Shaping an antibody against a bacterial STAS-like domain

The target, a bacterial STAS-like domain-containing protein, poses a problem of mixed chemistry. Its site spans helices and loops, where aromatic rings, small polar side chains and charges of both signs lie close together. A binder has to cover the nonpolar surface while giving the polar groups something in return for the water they lose.

The target sequence is: MITVHLVLPKDSSGIAGYQFGKGIYTEQVEPKYLNKSEELTIVFPDFIERVASSFVQGFFSILIEEIGYEEVKKRVNVKMKNNQLVTLFWDRLY

The starting antibody Fv is: VH: QVQLVQSGAEVKKPGASVKVSCKAFGYTSTEDQNHWVRQAPGQGLEWVGWIIPIFGRTNYAQKFQGRVTMTRDTSISTAYMELSRLRSDDTAVYYCARKQFGDDFIDIWGQGTMVTVSS VL: DIQMTQSPSSVSASVGDRVTIACRASESVWIELNWYQQRPGKAPQLLIYAVSNLHSGVPSRFSGSGSGTDFTLTINSLQPEDFATYYCQQNESSPVTFGGGTKLEIK

This is the structural model for those sequences.
């Protein structure tokens, strides 16, 4: 299992943007997640309270292209401030 | 260039059902959200819900739960909204609209379908 | 549900005028605030997304500002084609909700 703790700007409790999300994945996750058959855990900083669909979709765009949506949902675990936010995060992927 | 083309106007009696279609032309993705928004005569916009064609996953406004069903046929790039147990206050123009995967906004709207419910 | 309140409900103005339309959310919508234009007899069209970003093809005389709960659409130097109804829309939480609309009429 691979665990990545995201480093995000502290100047906002919310994150948005397709290209920003894609950039966070390519810079912080992709170099550490080489064996895509392993489980991946993504940990968001506790100050993040809002996530736009554009960010979520950008963040997973490369991984979805490689392994497909169903495999992303199976292999990727997300940890955020609370479980309600994690549920919302996954709802915003699609 | 993407276009959404909706089925024609409908006149219905109270208690009936109506099914409106929305066909996409041009490049579209089955991962896009297809929204439905209605507008009563002289009134504002009211969100009904959305469907994501690739999965058939839906999200309905609570007001319409139990009366609305959204479906799709991806082989012909068409989404459907069916509203049952019609009442006179369901008289409105029903718009389909697209929210593209990766966007946080609706960017393309159909021309609208007038549904009139009268005794 | 997040309630969106627009003011004024209507405004009369002349070609060349500057018009400001307000939108207030009942709770923070962060930056998930969009503006739509609806010309008479037509479907709505996207003008501005994420508070201040002009959609492709929208003239620069349109601008948006605000944050949190208070947002503004501004039209500089009105043109004949700008006489329409304007709606704000939040996408922060389900259900998606729209403001009641502001009808911009020619004086």
């Amino acid at each position: 299992m691979i665990t990545v703790h995201l480093v995000l700007p502290k100047d906002s409790s919310g994150i948005a943007g397709y290209q920003f999300g894609k950039g966070i994945y390519t810079e912080q996750v992709e170099p550490k997640y080489l064996n895509k058959s392993e489980e991946l855990t993504i940990v968001f900083p506790d100050f993040i309270e809002r996530v736009a669909s554009s960010f979520v979709q950008g963040f997973f765009s490369i991984l979805i292209e490689e392994i497909g949506y169903e495999e992303v949902k199976k292999r990727v675990n997300v940890k955020m401030k609370n479980n309600q936010l994690v549920t919302l995060f996954w709802d915003r992927l699609y | 260039q993407v276009q959404l083309v909706q089925s024609g106007a409908e006149v219905k009696k109270p208690g009936a059902s109506v099914k409106v279609s929305c066909k996409a032309f041009g490049y579209t993705s089955t991962e896009d959200q297809n929204h439905w928004v209605r507008q009563a005569p002289g009134q504002g916009l009211e969100w009904v819900g959305w469907i994501i064609p690739i999965f058939g996953r839906t999200n309905y406004a609570q007001k319409f739960q139990g009366r609305v069903t959204m479906t799709r046929d991806t082989s012909i790039s068409t989404a459907y909204m069916e509203l049952s147990r019609l009442r006179s206050d369901d008289t409105a123009v029903y718009y389909c609209a697209r929210k593209q995967f990766g966007d946080d906004f609706i960017d393309i709207w159909g021309q609208g379908t007038m549904v009139t419910v009268s005794s | 549900d997040i309630q969106m309140t627009q003011s004024p409900s209507s405004v009369s103005a002349s070609v060349g005028d500057r018009v400001t339309i307000a939108c207030r959310a009942s709770e923070s919508v962060w930056i998930e605030l969009n503006w739509y234009q609806q010309r008479p007899g037509k479907a709505p069209q996207l003008l501005i997304y994420a508070v201040s970003n002009l959609h492709s093809g929208v003239p620069s005389r349109f601008s948006g500002s605000g944050s949190g709960t208070d947002f503004t659409l501004t039209i500089n130097s009105l043109q004949p084609e700008d006489f329409a109804t304007y709606y704000c829309q939040q996408n922060e939480s389900s259900p998606v909700t729209f403001g009641g609309g502001t009808k911009l009429e020619i004086k």

Residues are numbered sequentially along each chain, not by an antibody scheme. Every structure, gain, loss and tie described here is computed rather than measured. Each design makes one or more swaps in the template, the best sequence so far.

At the start, the heavy-chain H1 and H2 loops gather around target Y94, with H2 also reaching Y69, while H3 hydrogen-bonds to target S53, S54 and Q57. The light chain meets target G14 to A16, R50 and R92.

The first design combines heavy-chain K99N + light-chain S28Q and comes out far behind in the prediction. Beforehand, the H3 lysine only grazes target S53, and the L1 serine only grazes target R50. Afterwards, the antibody cannot be placed reliably on the target. Such faint contacts do not explain so large a loss, and neither swap can be blamed alone.

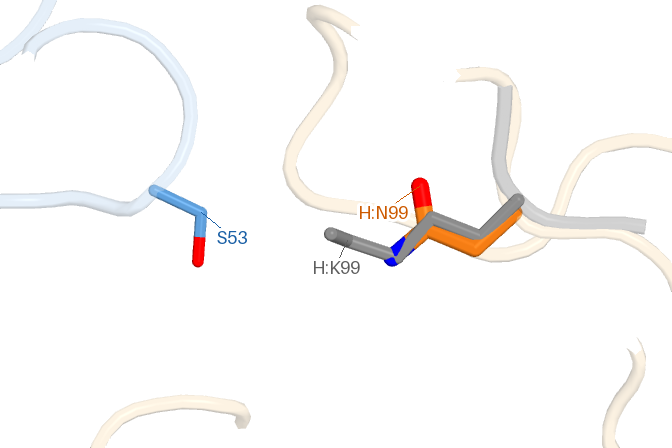
Heavy-chain K99N near target S53, with the old side chain in gray, the new one in orange and target residues in blue. Dashes in these pictures mark polar contacts in a single prediction; some don't hold up in repeat predictions, and the text doesn't count them.

With light-chain W30L, the modelled interaction gets much weaker. This L1 tryptophan lies against target G14, I15, A16 and R50, and with leucine no dependable arrangement emerges. A broad, flat ring suits the exposed backbone around a glycine, and a smaller, branched side chain probably cannot cover the same surface.

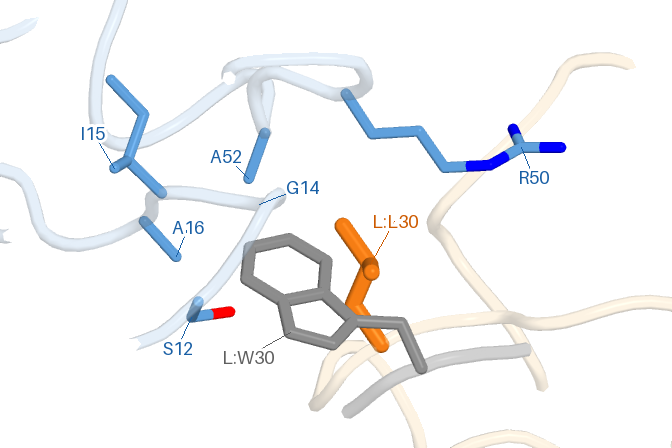
Light-chain W30L beside target G14, I15, A16 and R50.

Heavy-chain E31K comes out ahead in the prediction and becomes the template. The H1 glutamate rests on target Y94 and hydrogen-bonds to it, whereas lysine forms a salt bridge with target E65 and leans on Y69. Nearby, heavy-chain Q33 gains a hydrogen bond to the backbone of target Y94. Heavy-chain R57 settles against that tyrosine too, though it loses its salt bridge to target D91 and approaches the positive target K73. The new charge pairing and packing seem to outweigh those costs.

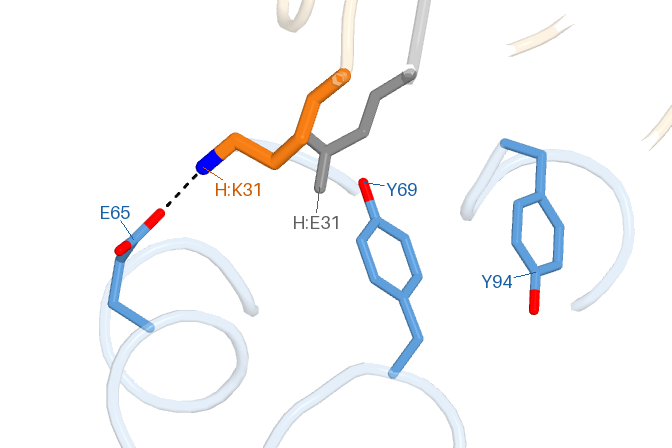
Heavy-chain E31K with target E65, Y69 and Y94.

The pair heavy-chain K31E + R57K weakens the modelled interaction. Restoring glutamate removes the salt bridge to target E65 and leaves only a glancing contact with Y69, while the new H2 lysine still lies against target Y94. The lost charge pair is a plausible cause, but this design does not separate the swaps.

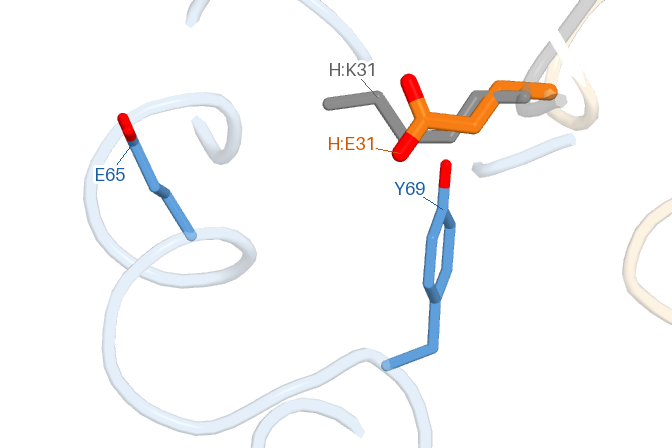
Heavy-chain K31E with target E65 and Y69.

Heavy-chain W50M falls far behind in the prediction. In the template this H2 tryptophan presses on target Y94, and methionine makes no lasting contact. Heavy-chain Q33 and R57 also lose their hold on that tyrosine, and heavy-chain K31 leaves target Y69. Although heavy-chain K31 and F101 now touch target Y94, the result suggests that the large ring helps organize this whole corner.

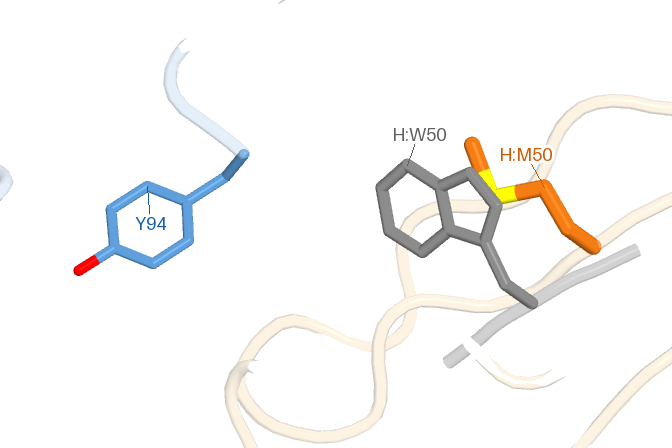
Heavy-chain W50M next to target Y94.

On its own, heavy-chain R57K makes the modelled interaction weaker. Both side chains rest against target Y94, and lysine even avoids the close approach to target K73, so the contacts offer no clear explanation. Arginine's flat guanidinium group may simply be a better partner for tyrosine.

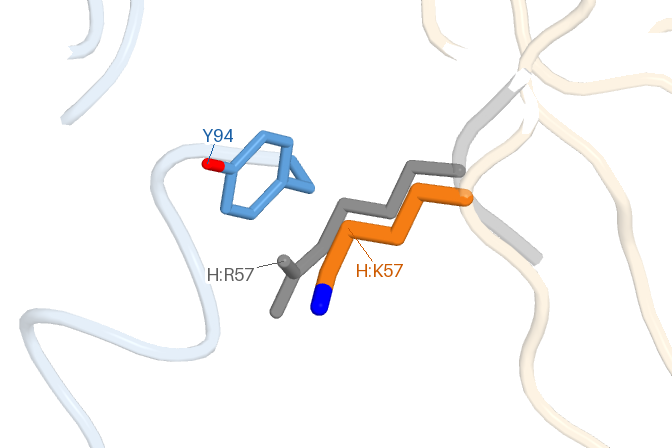
Heavy-chain R57K next to target Y94.

Light-chain N53T leaves the prediction essentially unchanged. Neither asparagine nor threonine at this L2 position makes a persistent contact with the target, and the swap is not kept.

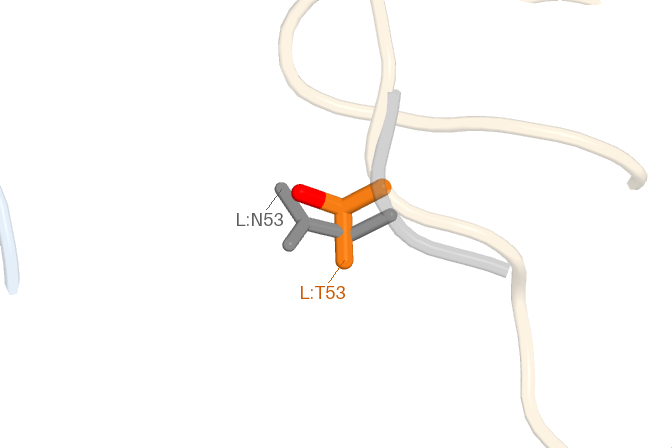
Light-chain N53T, with no target residue near enough to be drawn.

With heavy-chain I54L, the modelled interaction gets stronger. Isoleucine at this H2 position has no stable contact, but leucine reaches target Y69. The two are isomers, so moving the branch farther from the backbone probably puts nonpolar bulk where the ring can meet it. Heavy-chain R57 also ceases to crowd target K73, while light-chain W30 loses a contact with target A52. The template now carries heavy-chain E31K + I54L.

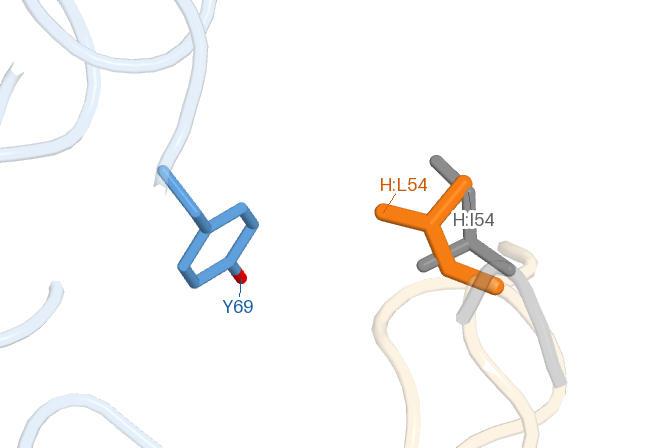
Heavy-chain I54L beside target Y69.

Heavy-chain I52R + light-chain W30Y puts the design far behind in the prediction. In the template, the H2 isoleucine touches target Y94 and the tryptophan covers target G14, I15 and R50. The altered complex is too uncertain for its contacts to be read. Forcing a long, charged side chain into a packing position could be costly, as could shrinking the ring, and this design cannot tell which matters.

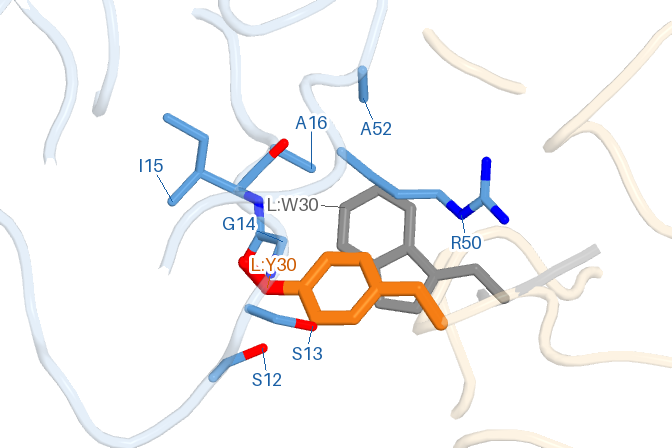
Light-chain W30Y with target S12 to A16, R50 and A52.

Light-chain N53T, made on the updated template, again comes out level in the prediction. The position still has no regular partner on the target. Light-chain W30 regains its contact with target A52 to no evident benefit, and the template stands.

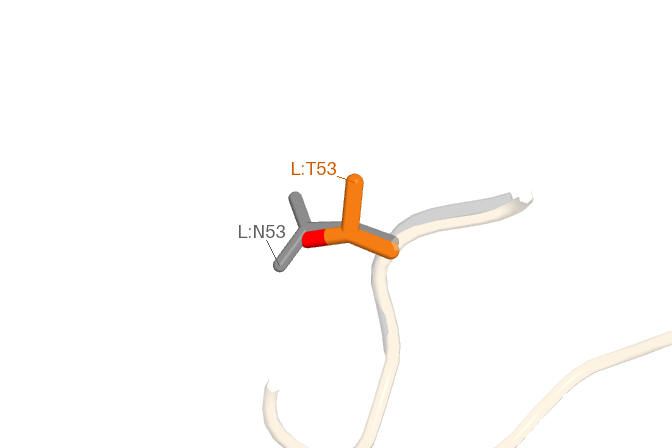
Light-chain N53T, with the target too distant to appear.

The combination heavy-chain I52L + light-chain E32L strengthens the modelled interaction, and both swaps join the template. The H2 leucine keeps the contact with target Y94. In L1, leucine sits against target A52, which glutamate only brushes, and a nonpolar side chain is a natural neighbor for alanine's methyl group. In H3, heavy-chain F101 gains packing with target I64, and heavy-chain D104 regains a hydrogen bond to the backbone of target S53. The benefit may come from either swap or both.

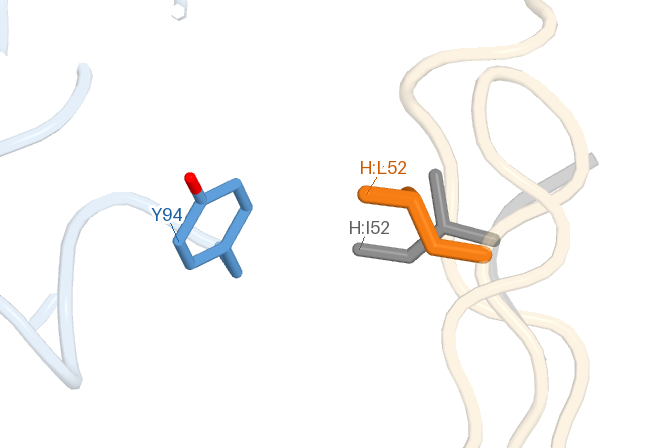
Heavy-chain I52L beside target Y94.

Heavy-chain F55L + light-chain W30Y makes little difference to the prediction and is not carried forward. Like phenylalanine, the H2 leucine touches target Y69 and Y94. The L1 tyrosine gives up target A16 but still covers G14, I15 and R50, and adds hydrogen bonds to the G14 and I15 backbone. Heavy-chain D104 loses its bond to the backbone of target S53. Since tyrosine is tolerated here, heavy-chain I52R becomes the likelier cause of the earlier collapse, although the surrounding sequence differs.

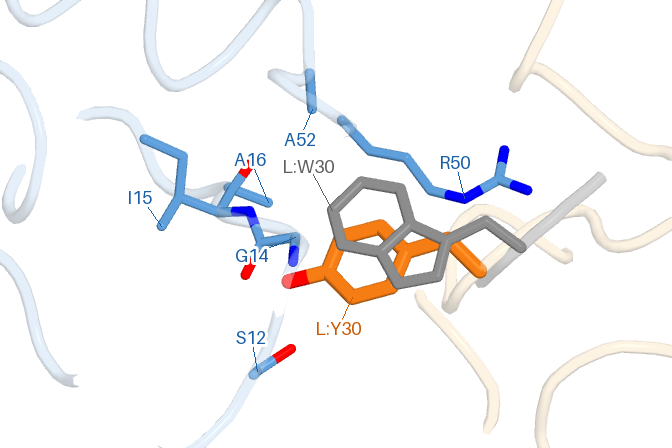
Light-chain W30Y with target G14, I15, A16 and R50.

With light-chain L32E + E92D, the modelled interaction holds about steady, so the template is retained. The restored glutamate only skims target A52 and R92. In L3, the shorter aspartate keeps the salt bridge to target R50 and the backbone hydrogen bond to R92, but loses the salt bridge to R92. The backbone of light-chain S28 gains a bond to target R50, and heavy-chain F101 leaves target I64. Light-chain L32 may therefore be dispensable, unless the second swap compensates for its loss.

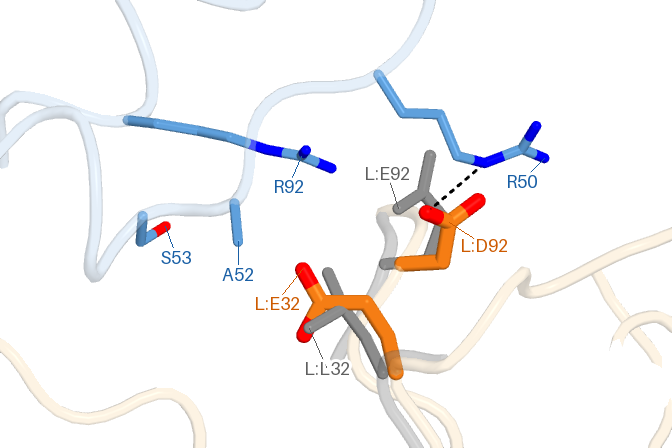
Light-chain L32E + E92D with target R50, A52, S53 and R92.

Heavy-chain R57Y + D104N comes out far behind in the prediction. Tyrosine preserves the packing against target Y94. The H3 asparagine still hydrogen-bonds to target S53 and S54, but loses aspartate's bond to the S53 backbone and its snug fit against S54. Heavy-chain F101 also parts from target I64. A carboxylate is well suited to backbone NH groups at the start of a helix, so neutralizing it may be costly, though replacing the arginine could contribute as well.

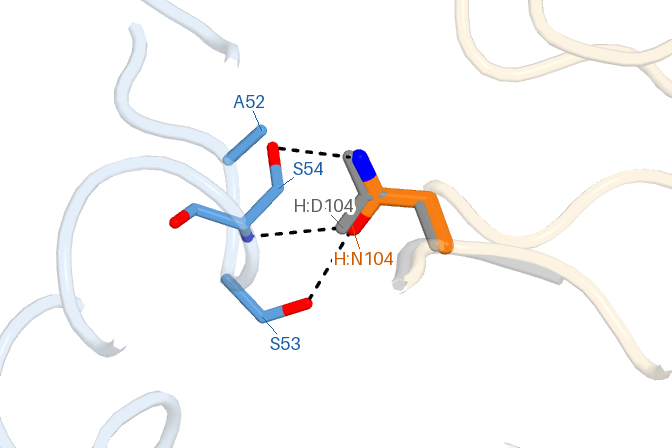
Heavy-chain D104N with target A52, S53 and S54.

The modelled interaction gets weaker with heavy-chain R57G. Glycine has no side chain to lay against target Y94, and that contact disappears. Because lysine keeps the contact and also falls behind, the preference seems to be for arginine's particular shape, beyond length or charge alone.

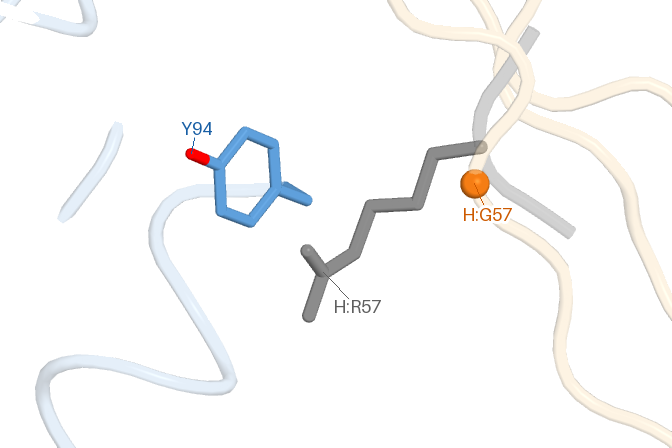
Heavy-chain R57G near target Y94.

Heavy-chain Q33V trails the template in the prediction. The H1 glutamine hydrogen-bonds to the backbone of target Y94, which valine's short, nonpolar side chain cannot do. Losing that bond probably accounts for part of the decline, and heavy-chain F101 slips away from target I64 as well.

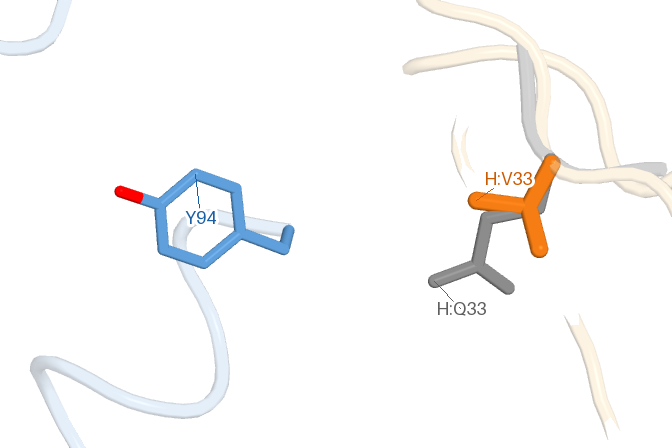
Heavy-chain Q33V near target Y94.

The best design overall carries heavy-chain E31K + I52L + I54L and light-chain E32L. It comes out far ahead of the start in the prediction, with a confidently modelled interface.

Its sequence is: VH: QVQLVQSGAEVKKPGASVKVSCKAFGYTSTKDQNHWVRQAPGQGLEWVGWILPLFGRTNYAQKFQGRVTMTRDTSISTAYMELSRLRSDDTAVYYCARKQFGDDFIDIWGQGTMVTVSS VL: DIQMTQSPSSVSASVGDRVTIACRASESVWILLNWYQQRPGKAPQLLIYAVSNLHSGVPSRFSGSGSGTDFTLTINSLQPEDFATYYCQQNESSPVTFGGGTKLEIK

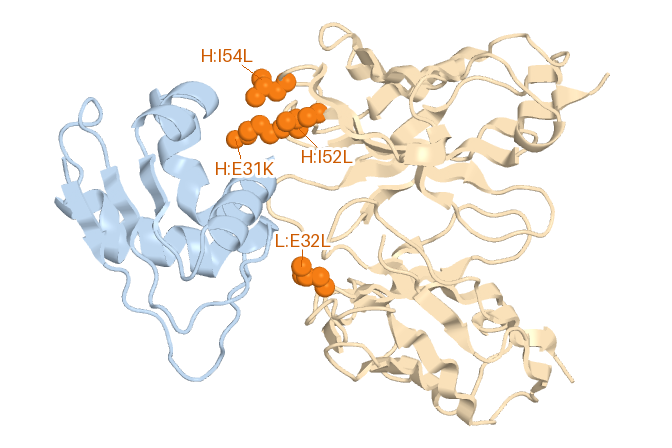
The whole final complex, with the target in pale blue, the binder in pale orange and side chains that differ from the start as orange spheres.

Against this target, the predictions favor a binder that wraps Y69 and Y94 in nonpolar surface: tryptophan at heavy-chain 50, leucines at 52 and 54, and phenylalanine or perhaps leucine at 55. Around that patch they favor heavy-chain K31 to pair with target E65, and heavy-chain Q33 and R57 to hold target Y94. In H3, the preferred arrangement sets heavy-chain F101 against target Y18, Q57 and I64, and the acidic heavy-chain D104 against target S53 and S54. The light chain is best served by an aromatic ring at 30 over the target's G14 loop and an acid at 92 facing target R50 and R92, while light-chain 32 and 53 appear more forgiving.

The predictions disfavor giving up the rings at heavy-chain 50 or light-chain 30, an acid at heavy-chain 31, and replacing heavy-chain Q33 or R57. Heavy-chain I52R, K99N and D104N also call for caution, though each is seen only alongside another swap.